Predicted effects of sequence changes in a nanobody against an Fe-S oxidoreductase

The target was an Fe-S oxidoreductase, possibly one domain of the full protein, numbered sequentially along the chain shown: MKRMLFDSPVSRLGYLYANLVGLVWGSIWSTGRVQRRNGLWIFTGMPNWTFGRGGSCVGGCYLTGTNVSDDVLEHEAVHKRQWQRYGMLFPLFYLAAGTNPLKNRFEIEAGLEKGGYIRPARRGRQ
The binder was a nanobody, also numbered sequentially, with this starting sequence: QVQLQESGGGLVQAGGSLRLSCAASGSVSILDPRGWYRQAPGKQRELLASILFTGITDYADSVKDRFTISRDNAKNTVYLQINSLKPEDTAVYYCNSEDFLDPDPDYQYWGQGTQVTVSS
All structures and outcomes reported here are computed: a structure prediction model supplied the poses, and its score for the interface, not a laboratory assay, decided how each variant was judged.

The first variant carried the change P105T in CDR3 of the starting sequence. It was predicted to be strongly advantageous, scoring far above the parent sequence, and T105 was kept. P105 had made only marginal contact with K80 and Q84 of the target, and T105 had no steady target contact at all. The contacts at this position therefore do not explain the gain. An effect on the loop itself is possible, since proline restricts the backbone more than threonine does, but the model offers no direct evidence for it.

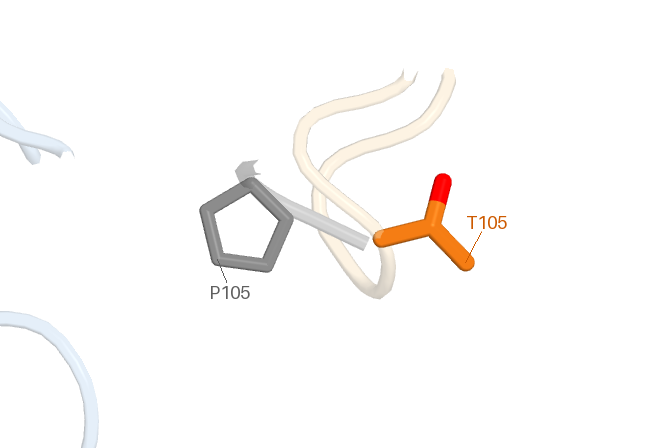
Close-up of P105T with the old binder laid onto the new pose, the old side chain in gray and the new one in orange; target residues are blue in these close-ups, but none is close enough to be drawn here. These views use one predicted model apiece and draw its polar contacts as dashes; the text follows the consensus of the predictions, so the two can differ.

The next variant tested D104A, one position earlier in CDR3. The change was predicted to be neutral, and D104 was retained in the parent sequence. The aspartate had packed against the target's R12 and formed a salt bridge with it, whereas A104 only grazed the same arginine. Losing an opposite-charge pairing would ordinarily be expected to cost something. That it made no clear difference suggests that this salt bridge contributed little to the predicted interface.

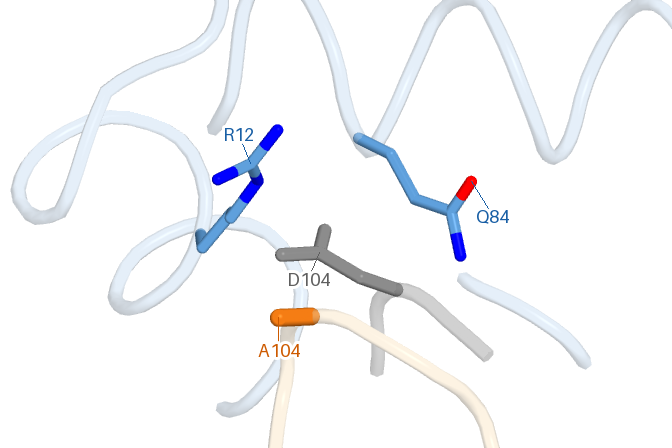
Close-up of D104A, with target residues R12 and Q84 drawn.

The variant E98Y altered a CDR3 residue facing the target's R36 and W41. It was favored by the calculation, scoring above the parent sequence, and Y98 was carried forward. E98 had packed on both target residues, with a salt bridge to R36 and a hydrogen bond to W41. Y98 gave up those two polar interactions but still packed on both residues. The likely reason is that an aromatic ring suits the surface offered by a tryptophan and the long side chain of an arginine, and that this outweighed the lost charge pairing.

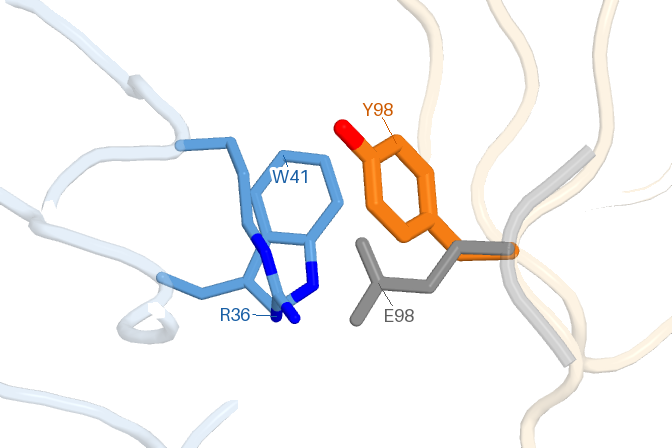
Close-up of E98Y, with target residues R36 and W41 drawn.

The variant P33R placed an arginine in CDR1, where P33 packed on the target's W41. It was predicted to be highly damaging, scoring far below the parent sequence, so P33 stayed. The model did not settle on a reliable placement for this variant, which means there are no trustworthy new contacts to compare with the old one. A plausible inference is that a long, charged side chain is a poor substitute for a compact, nonpolar one against the tryptophan.

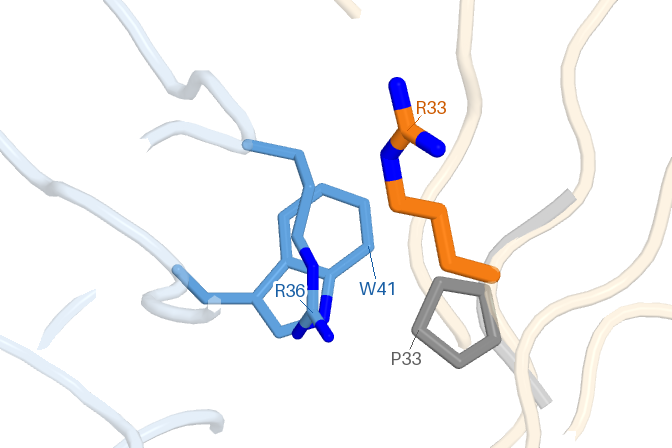
Close-up of P33R, with the variant laid onto the earlier design's pose and target residues R36 and W41 drawn.

The variant P103L changed a CDR3 residue that packed on R12 and Y15 of the target, while its backbone formed a hydrogen bond to Q84. The change was predicted to be deleterious, and P103 was kept. L103 retained the backbone hydrogen bond and the packing on R12, but it packed on L16 in place of Y15. The lost contact with Y15 may account for the lower score, although the difference between the two sets of contacts is small. Adding a larger hydrophobic side chain did not, in any case, bring a predicted benefit.

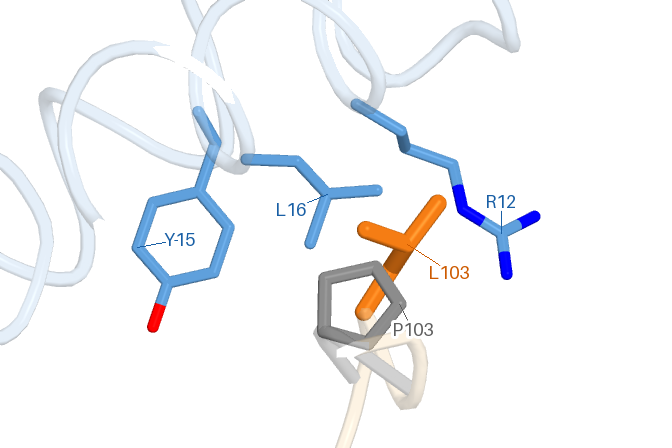
Close-up of P103L, with target residues R12, Y15 and L16 drawn.

The variant I56R exchanged a hydrophobic CDR2 residue for a long, positively charged one. It was predicted to be beneficial, scoring above the parent sequence, and R56 was carried forward. I56 had packed on S27 and V34 of the target. R56 kept both contacts, added packing on S30, and formed side-chain hydrogen bonds to S30 itself and to the backbones of S30 and G32. Elsewhere, the binder's F53 gained packing on V24, while L52 lost its packing on W41 and D106 lost a salt bridge with K80. The gain probably reflects the reach and polarity of arginine, which could satisfy polar groups that isoleucine could not.

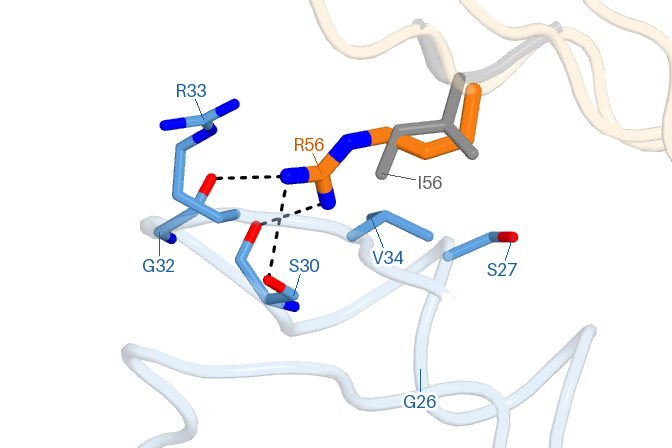
Close-up of I56R, with target residues G26, S27, S30, G32, R33 and V34 drawn.

The variant L52I made a conservative change in CDR2, between two hydrophobic residues of the same size class. It was strongly disfavored by the calculation, scoring far below the parent sequence, and L52 was retained. L52 had packed on the target's F43, whereas I52 made only slight contact with F43, S27 and V34. Other interactions shifted too: R56 lost its hydrogen bond to the S30 side chain, D58 its hydrogen bond to the backbone of V34, and P103 its backbone hydrogen bond to Q84. New salt bridges from D61 to R33 and from D106 to K80 did not make up for this. The result suggests that side-chain shape, and not only hydrophobicity, matters beside F43.

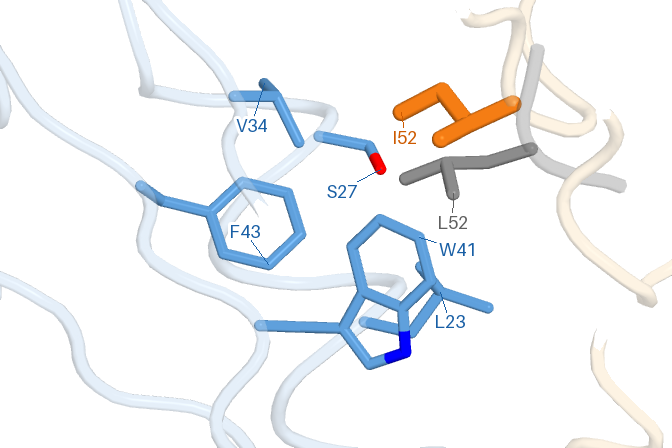
Close-up of L52I, with target residues L23, S27, V34, W41 and F43 drawn.

The variant P103E returned to CDR3 position 103, where P103 now packed on R12, Y15 and L16 of the target. This change was predicted to be tolerated, with a score about level with the parent sequence, and P103 was kept. E103 preserved the backbone hydrogen bond to Q84 and the packing on R12 and Y15. It lost the contact with L16 but gained a salt bridge with R12. The new charge pairing may have offset the lost hydrophobic contact, leaving no clear net effect.

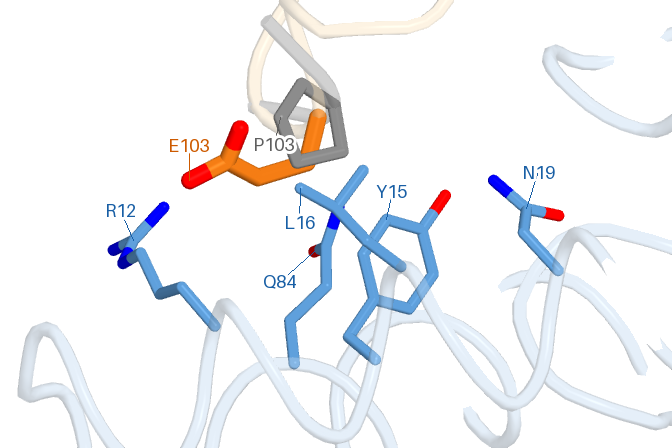
Close-up of P103E, with target residues R12, Y15, L16, N19 and Q84 drawn.

The variant Y59F removed a hydroxyl group at the end of CDR2. It was predicted to be neutral, and Y59 remained in place. The only target contact recorded at this position, before and after the change, was a hydrogen bond from the binder's backbone to R33. Because that interaction does not involve the side chain, it is unsurprising that losing the hydroxyl had little predicted consequence.

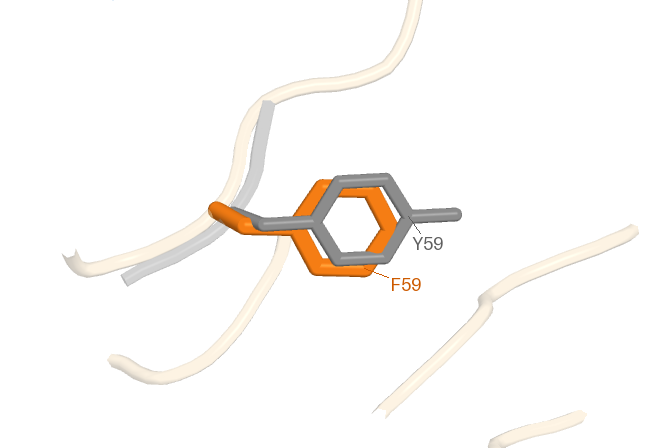
Close-up of Y59F; no target residue is close enough to be drawn.

The variant P33S put a small polar residue at the CDR1 position facing the target's W41. It was predicted to be highly deleterious, scoring far below the parent sequence, and P33 was retained. S33 made only slight contact with the tryptophan, where P33 had packed firmly. Nearby residues partly filled in: L52 packed on V34 and W41, and F100 also packed on W41, while F53 lost its contact with V24. These gains did not rescue the score. Serine is small and polar, so it probably offers W41 too little nonpolar surface.

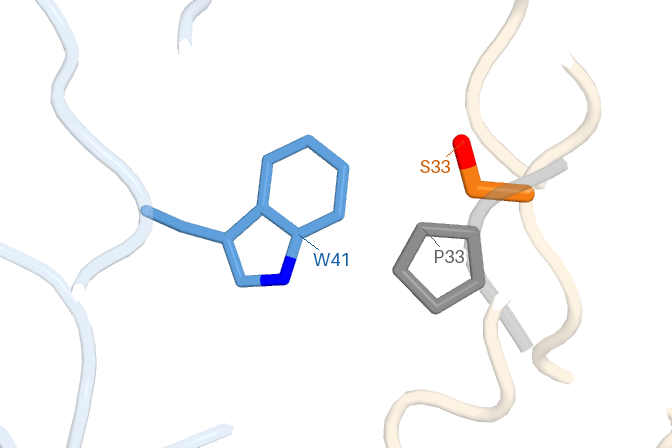
Close-up of P33S, with target residue W41 drawn.

The variant D58N kept the approximate size of a CDR2 side chain but removed its negative charge. It scored below the parent sequence and was predicted to be damaging, so D58 stayed. D58 had packed on R33 and V34, formed a salt bridge with R33, and made a side-chain hydrogen bond to the backbone of V34. N58 kept the hydrogen bond and the packing on V34 but lost both contacts with R33. A salt bridge between D106 and K80 appeared elsewhere without restoring the score. The most direct inference is that the negative charge opposite R33 was useful.

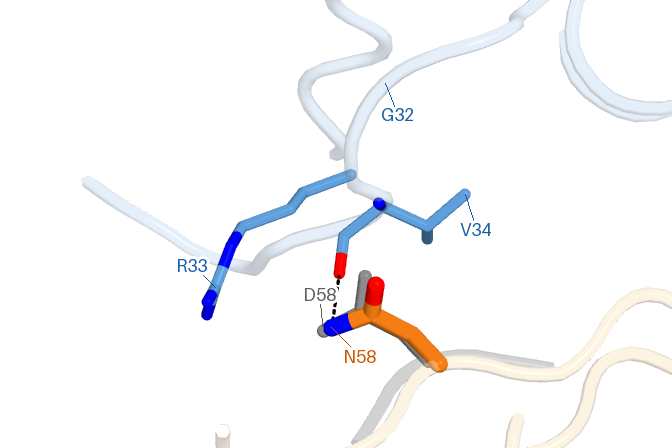
Close-up of D58N, with target residues G32, R33 and V34 drawn.

The variant T54I replaced a small polar CDR2 residue with a larger, wholly hydrophobic one. The change was disfavored by the calculation, and T54 was kept. T54 had packed on V24 and S27 of the target and formed a hydrogen bond to S27, but I54 retained only the packing on S27. F53 also lost its contact with L23. Several polar interactions appeared in exchange, from R56 to the backbone of S27, from T105 to Y15, and from D106 to K80, yet the score still fell. Isoleucine cannot replace the side-chain hydrogen bond of threonine, which is a likely part of the cost.

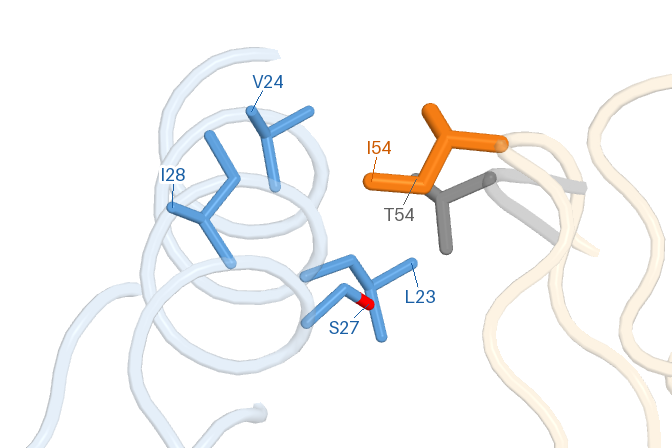
Close-up of T54I, with target residues L23, V24, S27 and I28 drawn.

The variant D102N neutralized an acidic residue in CDR3. It was predicted to be tolerated, scoring about the same as the parent sequence, and D102 was retained. D102 had only brushed against the target's R12, and N102 had no steady target contact. Although D106 gained a salt bridge with K80, the score did not clearly move. With so little contact at the outset, the charge at position 102 probably had little to contribute.

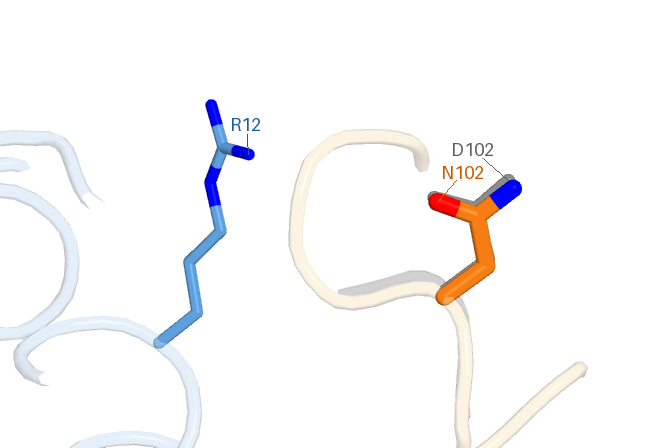
Close-up of D102N, with target residue R12 drawn.

The variant Y98K placed a lysine where Y98 packed on R36 and W41 of the target. It was predicted to be severely damaging, scoring far below the parent sequence, and Y98 was kept. K98 had no steady target contact, and the whole predicted pose shifted. F100 moved onto V34 and W41 and made a backbone hydrogen bond to W41, while P33 lost W41, L52 lost F43 and F53 lost L20. Lysine lacks an aromatic ring and carries the same charge as R36, so it is likely to be poorly suited to this site.

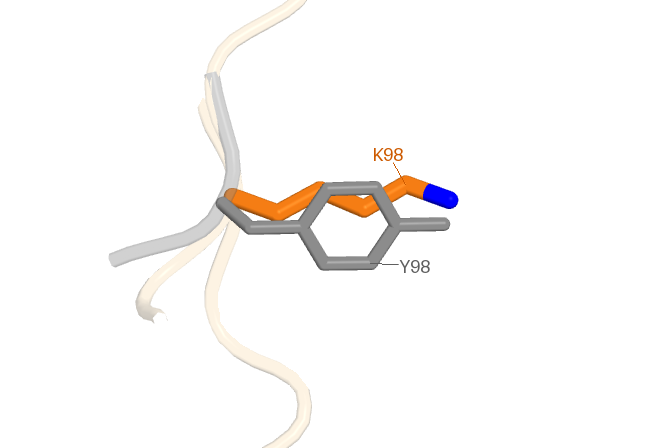
Close-up of Y98K with the old binder laid onto the new pose; no target residue is close enough to be drawn.

The variant Y59D exchanged an aromatic CDR2 residue for a smaller, negatively charged one. It was predicted to be neutral, and Y59 was retained. The backbone hydrogen bond to R33 was again present before and after, with no side-chain contact recorded in either case. As with phenylalanine at this position, the result suggests that the side chain matters little to the predicted interface.

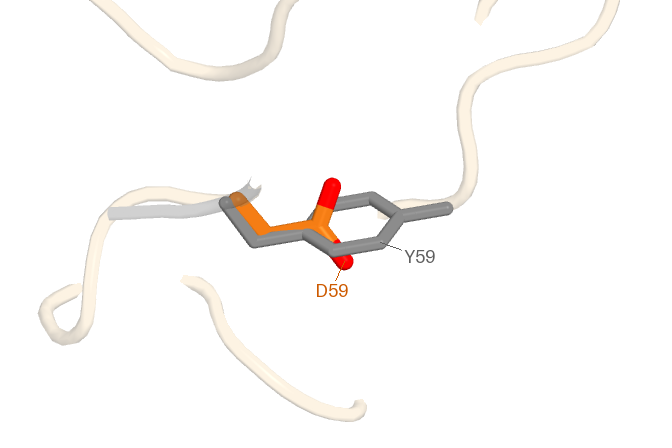
Close-up of Y59D; no target residue is close enough to be drawn.

The variant F100G removed the entire side chain of a CDR3 phenylalanine that packed on N19, L20 and L23 of the target. It was predicted to be deleterious, scoring below the parent sequence, and F100 was kept. G100 had no steady target contact. The neighboring L101 packed on L23 and formed a backbone hydrogen bond to N19, and L52 gained W41, but Y98 lost W41 and P103 lost both R12 and its backbone hydrogen bond to Q84. The loss of a large hydrophobic side chain beside two leucines is the simplest explanation.

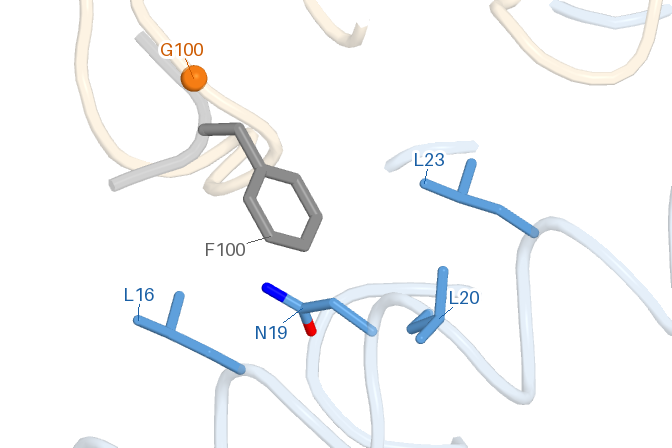
Close-up of F100G, with target residues L16, N19, L20 and L23 drawn.

The best-scoring sequence combined P105T, E98Y and I56R, and it was predicted to be far better than the starting sequence: QVQLQESGGGLVQAGGSLRLSCAASGSVSILDPRGWYRQAPGKQRELLASILFTGRTDYADSVKDRFTISRDNAKNTVYLQINSLKPEDTAVYYCNSYDFLDPDTDYQYWGQGTQVTVSS

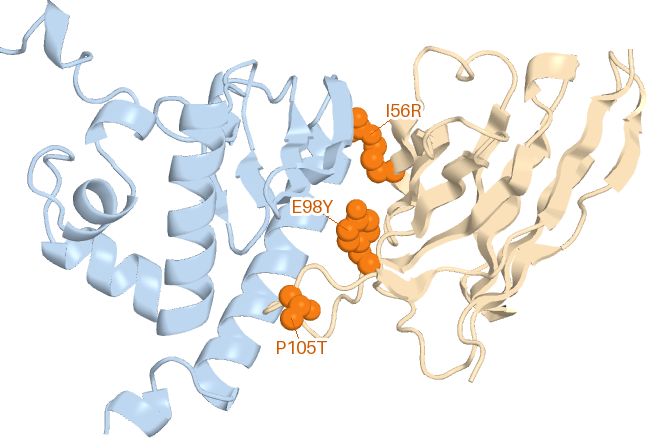
The whole final complex, with the target in pale blue, the binder in pale orange, and the side chains that differ from the start shown as orange spheres.

Taken together, the predictions favor a binder that meets this target with a few well-matched side chains. Near W41, R36 and F43, they favor a compact, nonpolar proline at position 33, an aromatic tyrosine at 98 and a leucine at 52. Arginine or serine at 33, lysine at 98 and even isoleucine at 52 are best avoided. Along the stretch from S27 to V34, they favor polar or charged groups with specific partners: threonine at 54 for S27, arginine at 56 for S30 and G32, and aspartate at 58 for R33. Against the helix bearing L20 and L23, a large hydrophobic residue at 100 is favored; F53 packs there too, but was never varied.

Other positions were more permissive. Position 59 accepted both phenylalanine and aspartate, consistent with a contact made through the backbone, and single changes at 102 and 104 made little difference even though both aspartates lay near R12. Position 103 tolerated glutamate but not leucine. The large predicted gain from threonine at 105 is worth keeping, but its cause remains unexplained. Finally, a new salt bridge is not a reliable sign of improvement: the one between D106 and K80 appeared in several variants that scored no better than their parent, or worse.